A methionine, its flexible, sulfur-bearing side chain offering a nonpolar surface on the side of a helix, marked the binding site on the sulfur reduction protein DsrE from Acidithiobacillus. The binder was a minibinder of 63 residues. All structures and all changes in binding described here came from computation, and none was checked by experiment.

Target sequence: MQPTEDAEEKNILIIATSGPSTPHRCAPPFYLASVLTSMEHTVNMFFTMEGVKLMERGIPEHFSAMPGGQNIMGFIRAAKMAGVNMYVCKAALPGYGVSEDRLLPEINGIASAGDLARMITSCDQLLSL

Starting binder sequence: SNEILDFQDNKEPALEYMRDYVEESKREGDTAIAKIALGKALREFRDDEEMYSGIKSLYDLLN

In silico complex, binder last:
Amino acid sequence: MQPTEDAEEKNILIIATSGPSTPHRCAPPFYLASVLTSMEHTVNMFFTMEGVKLMERGIPEHFSAMPGGQNIMGFIRAAKMAGVNMYVCKAALPGYGVSEDRLLPEINGIASAGDLARMITSCDQLLSL
Amino acid sequence: SNEILDFQDNKEPALEYMRDYVEESKREGDTAIAKIALGKALREFRDDEEMYSGIKSLYDLLN
């Protein structure tokens, strides 16, 4: 039996750490994730540190990475429609003043350090952006 | 509440979400990332006739 066209599919983990204090860093991770899923890879994004602010209602709608560019919410919506999985670090939420009930419906879940460890040890490629 | 949007289990909300995004993308005049995202969504739902047909009609609006 020959392998399918999906024989080269990768499981890719993107750890997203940047938030509103560095707006120029916030769009590329979502764009890259969307392109990777369009190439038939499985992409999981894990938001931690200031990156958790990107998943808070009212935050990504109000800034863009570049002047005149699409706001961050537009990149999040594109990633969701492309099938990118998005997880938020539970441990980081209190430090950044984010409560769980304010998280975007686009997330796939709130994840523990144990969940992250399993994602790291099972992925084919790991990026930290 | 902390409601998670799951496209596989919520077809009508998913199509409405995609329609709203397509309309916003066209108003902003930059549809490049929208085409990438909807193209992937078409392949994701290729075996779901209702979703595929709905997504296809939205994808065609981007051209």

In the starting model, the binder's Phe7, Tyr17, Met18, Tyr21 and Ala37 surrounded that methionine, the target's Met81. The binder's first helix also reached the target's Arg77 and Glu106, its second helix lay across the target's Tyr31, Ser34 and Ser38, and its N-terminal loop ran alongside the target's Pro105.

The first mutant had phenylalanine in place of Ile4, in the N-terminal loop, and predicted affinity was essentially unchanged. Isoleucine had rested on the target's Ile107 and Asn108. The ring kept Ile107 and exchanged Asn108 for Gly109 and Ile110, while other packing shifted, with the binder's Leu5 losing and its Tyr17 gaining the target's Lys80. The larger side chain apparently traded contacts without net benefit, and the starting design was kept.

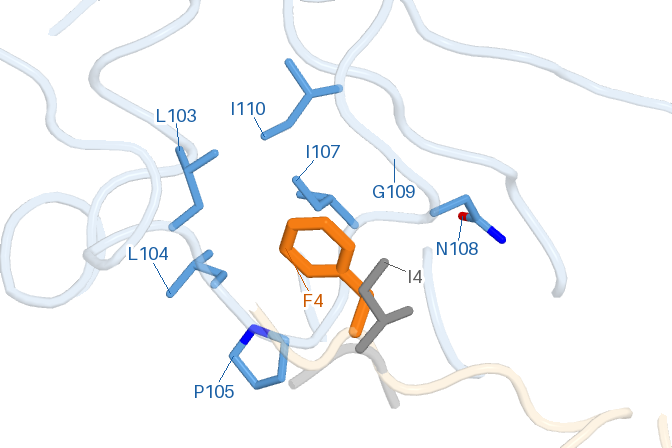
Phenylalanine in place of Ile4 near the target's Ile107, Asn108, Gly109 and Ile110, with the old side chain gray, the new one orange and target residues blue. These views use one predicted model apiece and draw its polar contacts as dashes; some don't hold up in repeat predictions, and the text doesn't count them.

With glutamine in place of Glu28, in the first helix, predicted binding was much weaker. Glutamate had only grazed the target's Gln70, and the mutant could not be placed on the target with confidence. So marginal a contact did not explain the result, and the replacement was dropped.

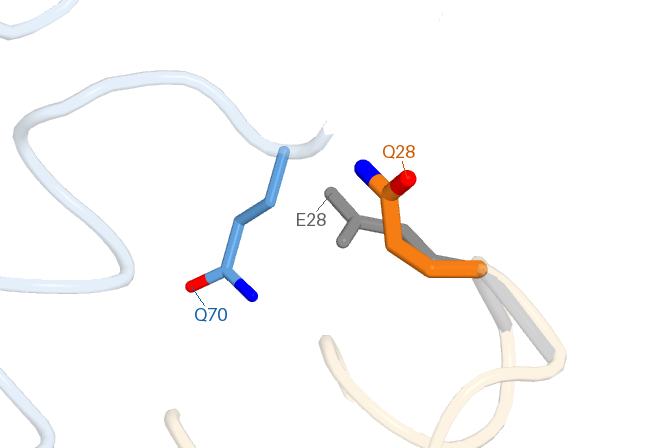
Glutamine in place of Glu28 beside the target's Gln70, superimposed on the earlier design's pose.

Arginine in place of Gln8, in the N-terminal loop, raised predicted affinity. Neither side chain made a lasting contact with the target, so the interface offered no explanation, although the added positive charge might have acted indirectly on this acidic binder. This mutant became the best design so far.

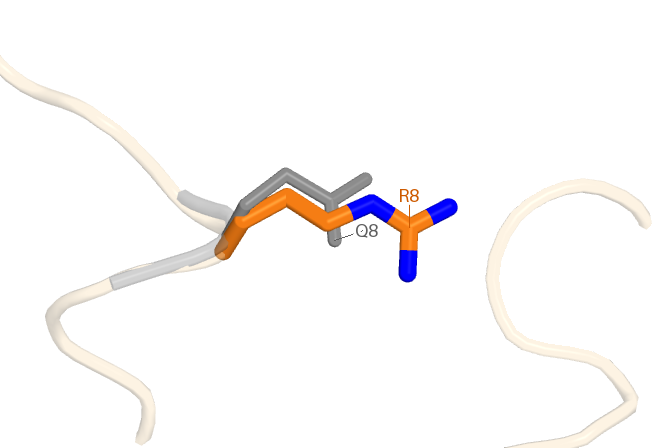
Arginine in place of Gln8, with no target residue near enough to be drawn.

Asparagine in place of Glu3, in the same loop, left the prediction about level. Both residues merely brushed the target's Pro105, which suggested that the negative charge there mattered little. The replacement was not retained.

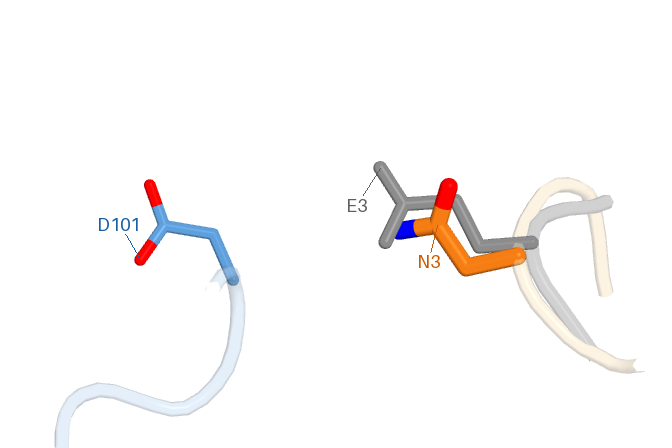
Asparagine in place of Glu3, shown with the target's Asp101.

Glutamine in place of Glu28 was then tried in the design carrying Arg8, and it came out behind in the prediction. The neutral amide settled against the target's Gln70, which glutamate had hardly reached, and the binder's Leu38 gained contact with the target's Met81. These added contacts did not account for the decline, and the best design so far stood.

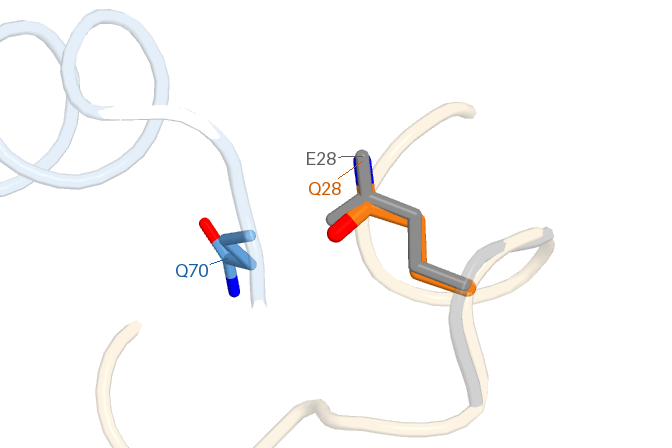
Glutamine in place of Glu28 next to the target's Gln70.

The next mutant combined asparagine in place of Glu3, methionine in place of Leu5, histidine in place of Ala37 and valine in place of Ala41. Predicted affinity fell sharply. In the loop, Met5 kept leucine's backbone hydrogen bonds to the target's Lys80 and Pro105 but no longer packed against Lys80. In the second helix, Ala37 had fitted against the target's Ala78 and Met81, whereas histidine met Ser34, Met81 and Ala82, and the binder's Ile33 lost the target's Tyr31 and Phe75. Positions 3 and 41 remained peripheral. The bulky histidine may have wedged the helix away, but its effect was not isolated, and the whole set was discarded.

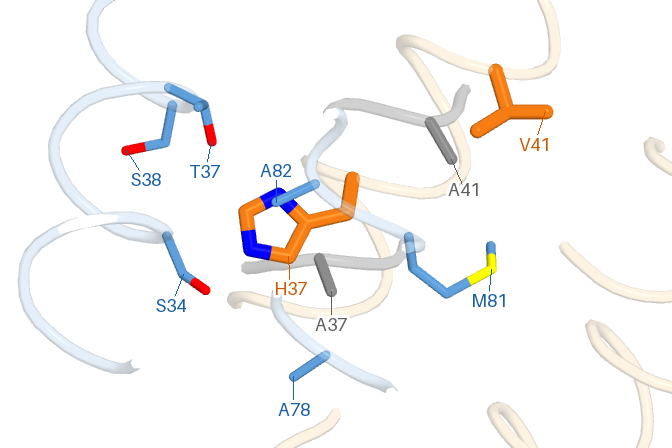
Histidine in place of Ala37 and valine in place of Ala41, near the target's Ser34, Ala78, Met81 and Ala82.

Glycine in place of Tyr17, tyrosine in place of Ile33, methionine in place of Ala37 and tyrosine in place of Lys40 together came out far behind in the prediction. The binder adopted a different pose. Glycine gave up the first-helix tyrosine's packing on the target's Arg77 and Met81 and its hydrogen bond to Glu106. On the second helix, Tyr33 and Met37 moved off the target's Ala78 toward Pro28, and Tyr40 lay on the target's Tyr31, away from the Thr37 and Ser38 that lysine had covered. Removing a ring from one helix while adding bulk to the other probably spoiled the original fit, and none of these replacements was kept.

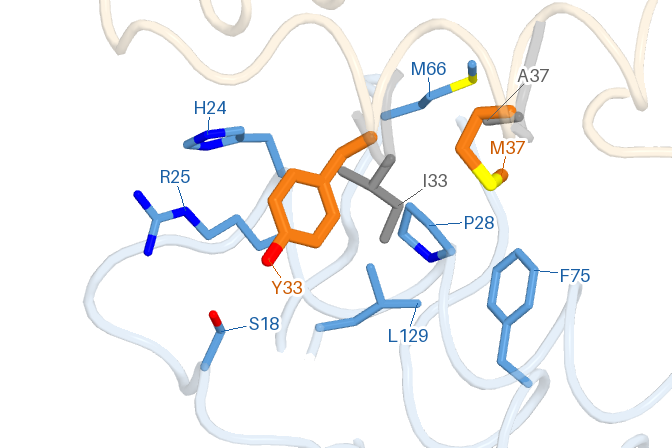
Tyrosine in place of Ile33 and methionine in place of Ala37 near the target's Arg25, Pro28, Phe75 and Leu129, with the old binder superimposed on the new pose.

Another mutant brought together asparagine in place of Glu3, tryptophan in place of Leu5, histidine in place of Tyr21 and glutamine in place of Glu28. Predicted binding was much stronger. Asn3 made no persistent contact. Trp5 lacked leucine's backbone bond to the target's Lys80, but its broad ring spread over Lys80, Pro105 and Glu106, and it hydrogen-bonded to the Pro105 backbone. His21 covered the same target residues as tyrosine had: Gly74, Arg77, Ala78 and Met81.

Gln28 now packed against the target's Gln70 and hydrogen-bonded to the backbone of Asn71, while the binder's Ser25 and Asp30 gained hydrogen bonds with Gln70. The smaller ring at position 21 may have let the helix approach this target loop, which could explain why Gln28 was acceptable here after faring poorly alone. No single replacement could be credited, and all four entered the best design so far, alongside Arg8.

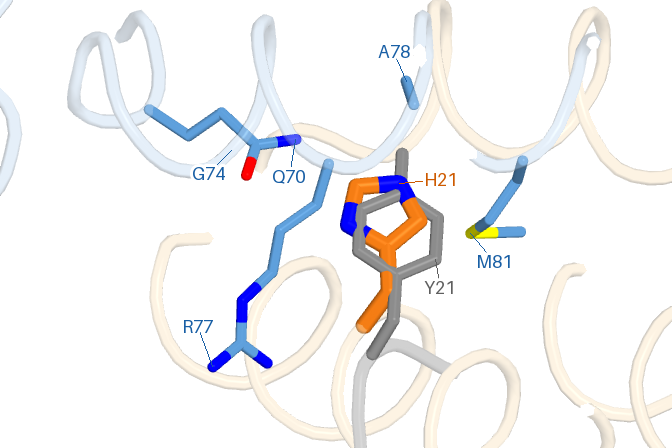
Histidine in place of Tyr21 among the target's Gln70, Gly74, Arg77, Ala78 and Met81.

Serine in place of Ile36, in the second helix, caused a large fall in predicted affinity. Isoleucine had covered the target's Tyr31, Ser34 and Val35, whereas serine reached only Ser38. The binder's His21, Ile33 and Lys40 each lost some packing as well. A small polar side chain presumably could not fill this largely nonpolar patch, and Ile36 stayed.

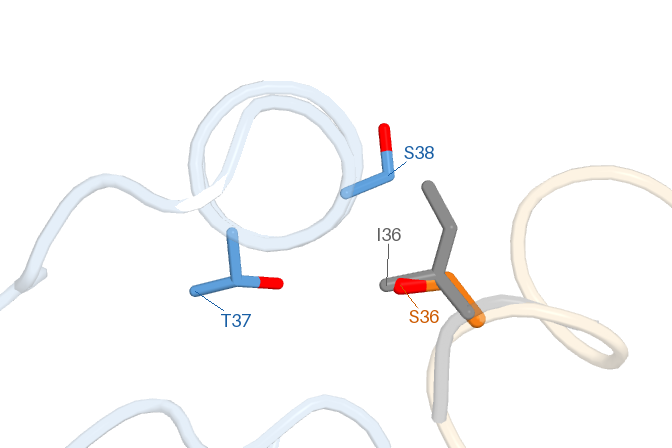
Serine in place of Ile36 near the target's Thr37 and Ser38, with the old binder superimposed on the new pose.

With phenylalanine in place of Tyr17, predicted binding was far weaker, and no reliable pose emerged. Tyrosine had lain against the target's Arg77, Lys80, Met81 and Glu106 and hydrogen-bonded to Glu106. Because phenylalanine lacks only the hydroxyl, that bond was the likely loss: a ring alone seemed insufficient amid these charged residues. Tyrosine was retained.

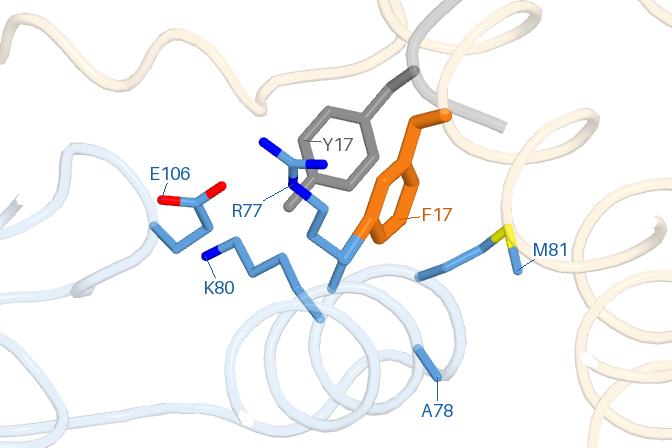
Phenylalanine in place of Tyr17, with the target's Arg77, Lys80, Met81 and Glu106.

Tryptophan in place of Phe7, glutamate in place of Ser25, leucine in place of Asp30 and glutamine in place of Arg43 lowered predicted affinity greatly when combined. The mutant had no dependable placement, so only the old contacts were known. Phe7 had packed against the target's Met81, Ser25 and Asp30 had bonded to its Gln70, and Arg43 had paired with its Glu40. With so many parts of the interface altered, the cause could not be assigned, and the mutant was set aside.

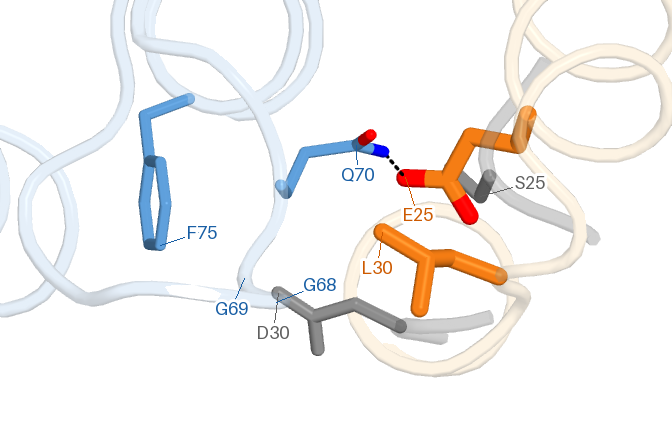
Leucine in place of Asp30 and glutamate in place of Ser25, near the target's Gly68, Gly69, Gln70 and Phe75.

Serine in place of Arg43, in the second helix, came out behind in the prediction. Arginine had formed a salt bridge with the target's Glu40 and a hydrogen bond to the backbone of its Ser38. Serine, short and uncharged, held no stable contact, and the binder's His21, Ile33 and Ile36 also lost some packing. Arginine appeared to steady this edge of the interface and was kept.

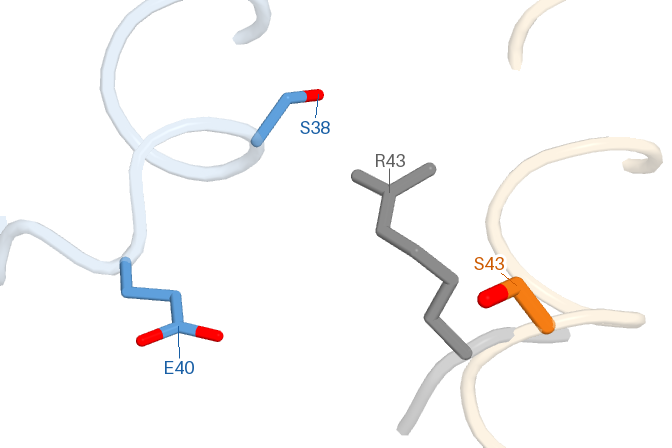
Serine in place of Arg43, with the target's Ser38 and Glu40.

A further mutant carried phenylalanine in place of Tyr17, arginine in place of Met18, glutamate in place of Ile33 and methionine in place of Lys40. Predicted binding was much weaker, and the pose was uncertain. Charges had been put where Met18 had touched the target's Met81 and where Ile33 had touched its Tyr31, Phe75 and Ala78, surfaces poorly suited to them. Lys40 had hydrogen-bonded to the backbone of the target's Ala82, which a methionine side chain could not be expected to do. Since Phe17 alone had produced a large drop, the other replacements could not be judged. None was carried forward.

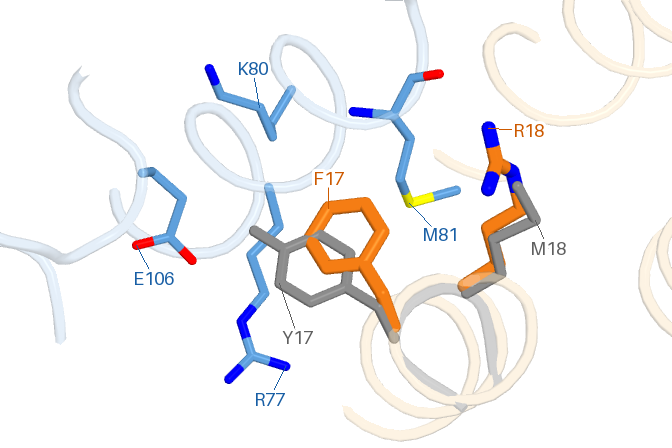
Phenylalanine in place of Tyr17 and arginine in place of Met18 near the target's Arg77, Lys80, Met81 and Glu106, superimposed on the earlier design's pose.

Predicted affinity fell with serine in place of Asp30, in the loop between the binder's helices. Serine preserved the hydrogen bonds and packing with the target's Gln70 but lost the contact with Gly69. Aspartate may have fitted this target loop more fully, or better supported the binder's own turn, and it remained.

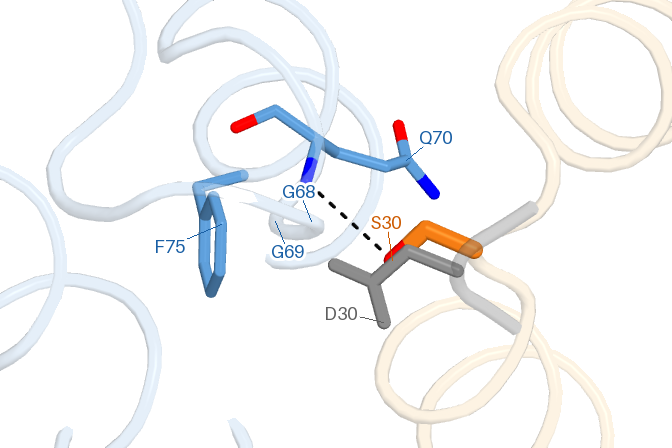
Serine in place of Asp30 beside the target's Gly68, Gly69, Gln70 and Phe75.

Alanine in place of Leu38, in the second helix, came out far behind in the prediction. Leucine had pressed against the target's Met81, which alanine scarcely reached, and the binder's His21 lost its contact with Met81 too. Shortening the side chain probably opened a gap in the nonpolar shell around the methionine, so Leu38 was kept.

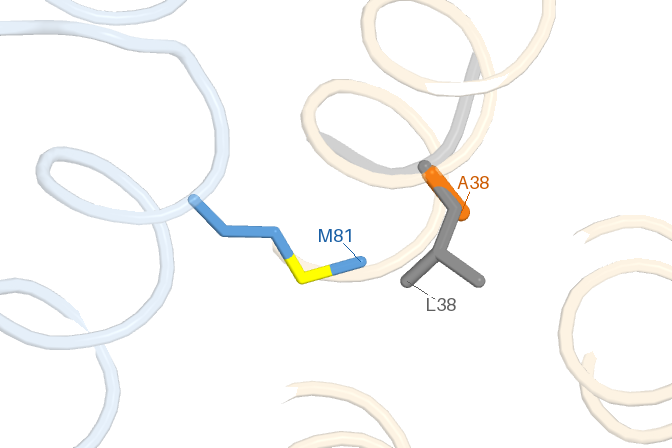
Alanine in place of Leu38, shown with the target's Met81.

Isoleucine in place of Trp5, asparagine in place of Gln28, valine in place of Asp30 and alanine in place of Ile36 jointly made predicted binding far weaker. No trustworthy pose was found. The replacements removed the ring over the target's Pro105, shortened the amide that reached its Asn71, put a nonpolar group by its Gln70 and trimmed the packing on its Tyr31 and Val35. Any of these might have contributed, and the best design so far was unchanged.

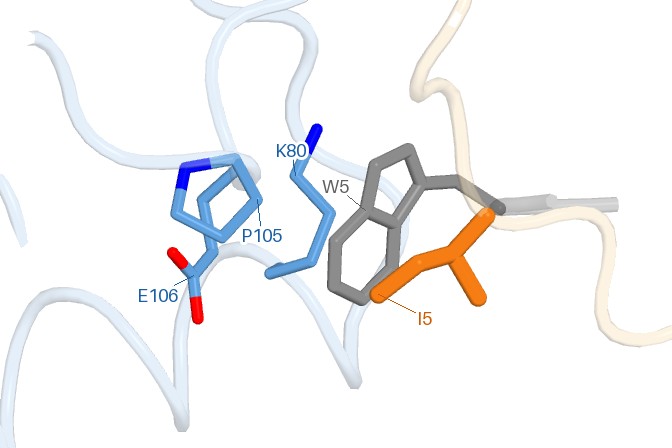
Isoleucine in place of Trp5 near the target's Lys80, Pro105 and Glu106, superimposed on the earlier design's pose.

With serine in place of Phe7, in the N-terminal loop, predicted affinity fell steeply, and the binder's position became uncertain. Phenylalanine had packed against the target's Met81, an aromatic and sulfur pairing common in proteins. Serine probably could neither cover the methionine nor support the loop, and the replacement was rejected.

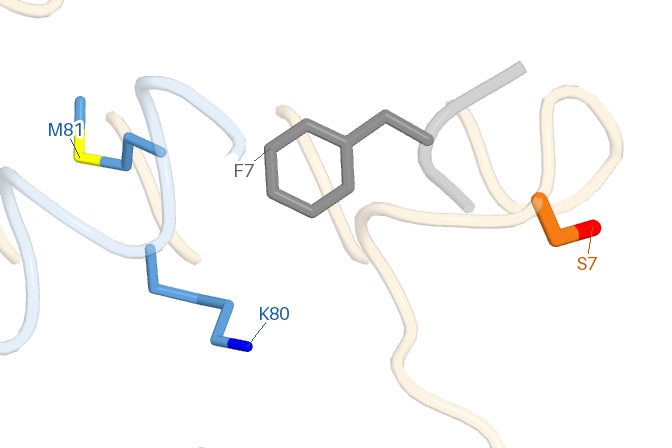
Serine in place of Phe7 near the target's Lys80 and Met81, superimposed on the earlier design's pose.

The best design overall therefore differed from the start by Asn3, Trp5, Arg8, His21 and Gln28. Its predicted binding was much stronger than that of the starting design, and its interface was modelled with confidence.

Final binder sequence: SNNIWDFRDNKEPALEYMRDHVEESKRQGDTAIAKIALGKALREFRDDEEMYSGIKSLYDLLN

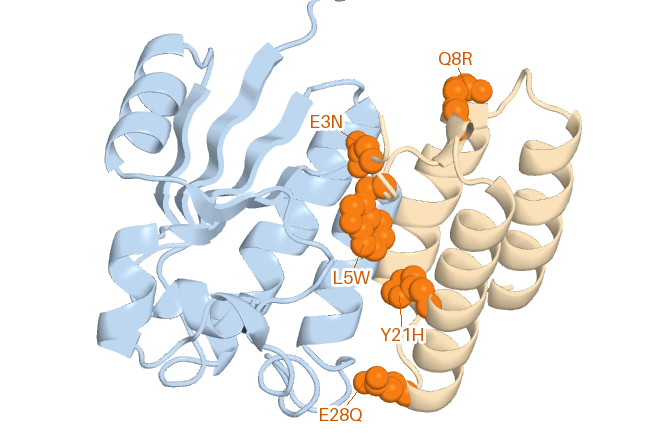
The final complex, with the target pale blue, the binder pale orange and the side chains that differ from the start as orange spheres.

The predictions favored a binder that enclosed the target's Met81 with sizeable nonpolar side chains, notably Phe7 and Leu38, and reached the target's Glu106 with the hydroxyl of Tyr17. They also favored the hydrophobic Ile36 over the target's Tyr31 and Val35. Met18, Ile33 and the small Ala37 completed this core, although they were changed only in combinations. At the edges, the preferred residues were the long, positive Arg43 opposite the target's Glu40 and Asp30 against its Gly69 and Gln70. Trp5, His21 and Gln28 were favored as a group, together with Asn3, and Arg8 helped without a visible contact.

The changes to avoid, according to the predictions, were small side chains at binder positions 7, 36 and 38, loss of the hydroxyl at 17, serine at 30 or 43, and Gln28 without its accompanying replacements. Less certainly, the predictions also disfavored bulk at 37 and charge on the nonpolar face of the binder.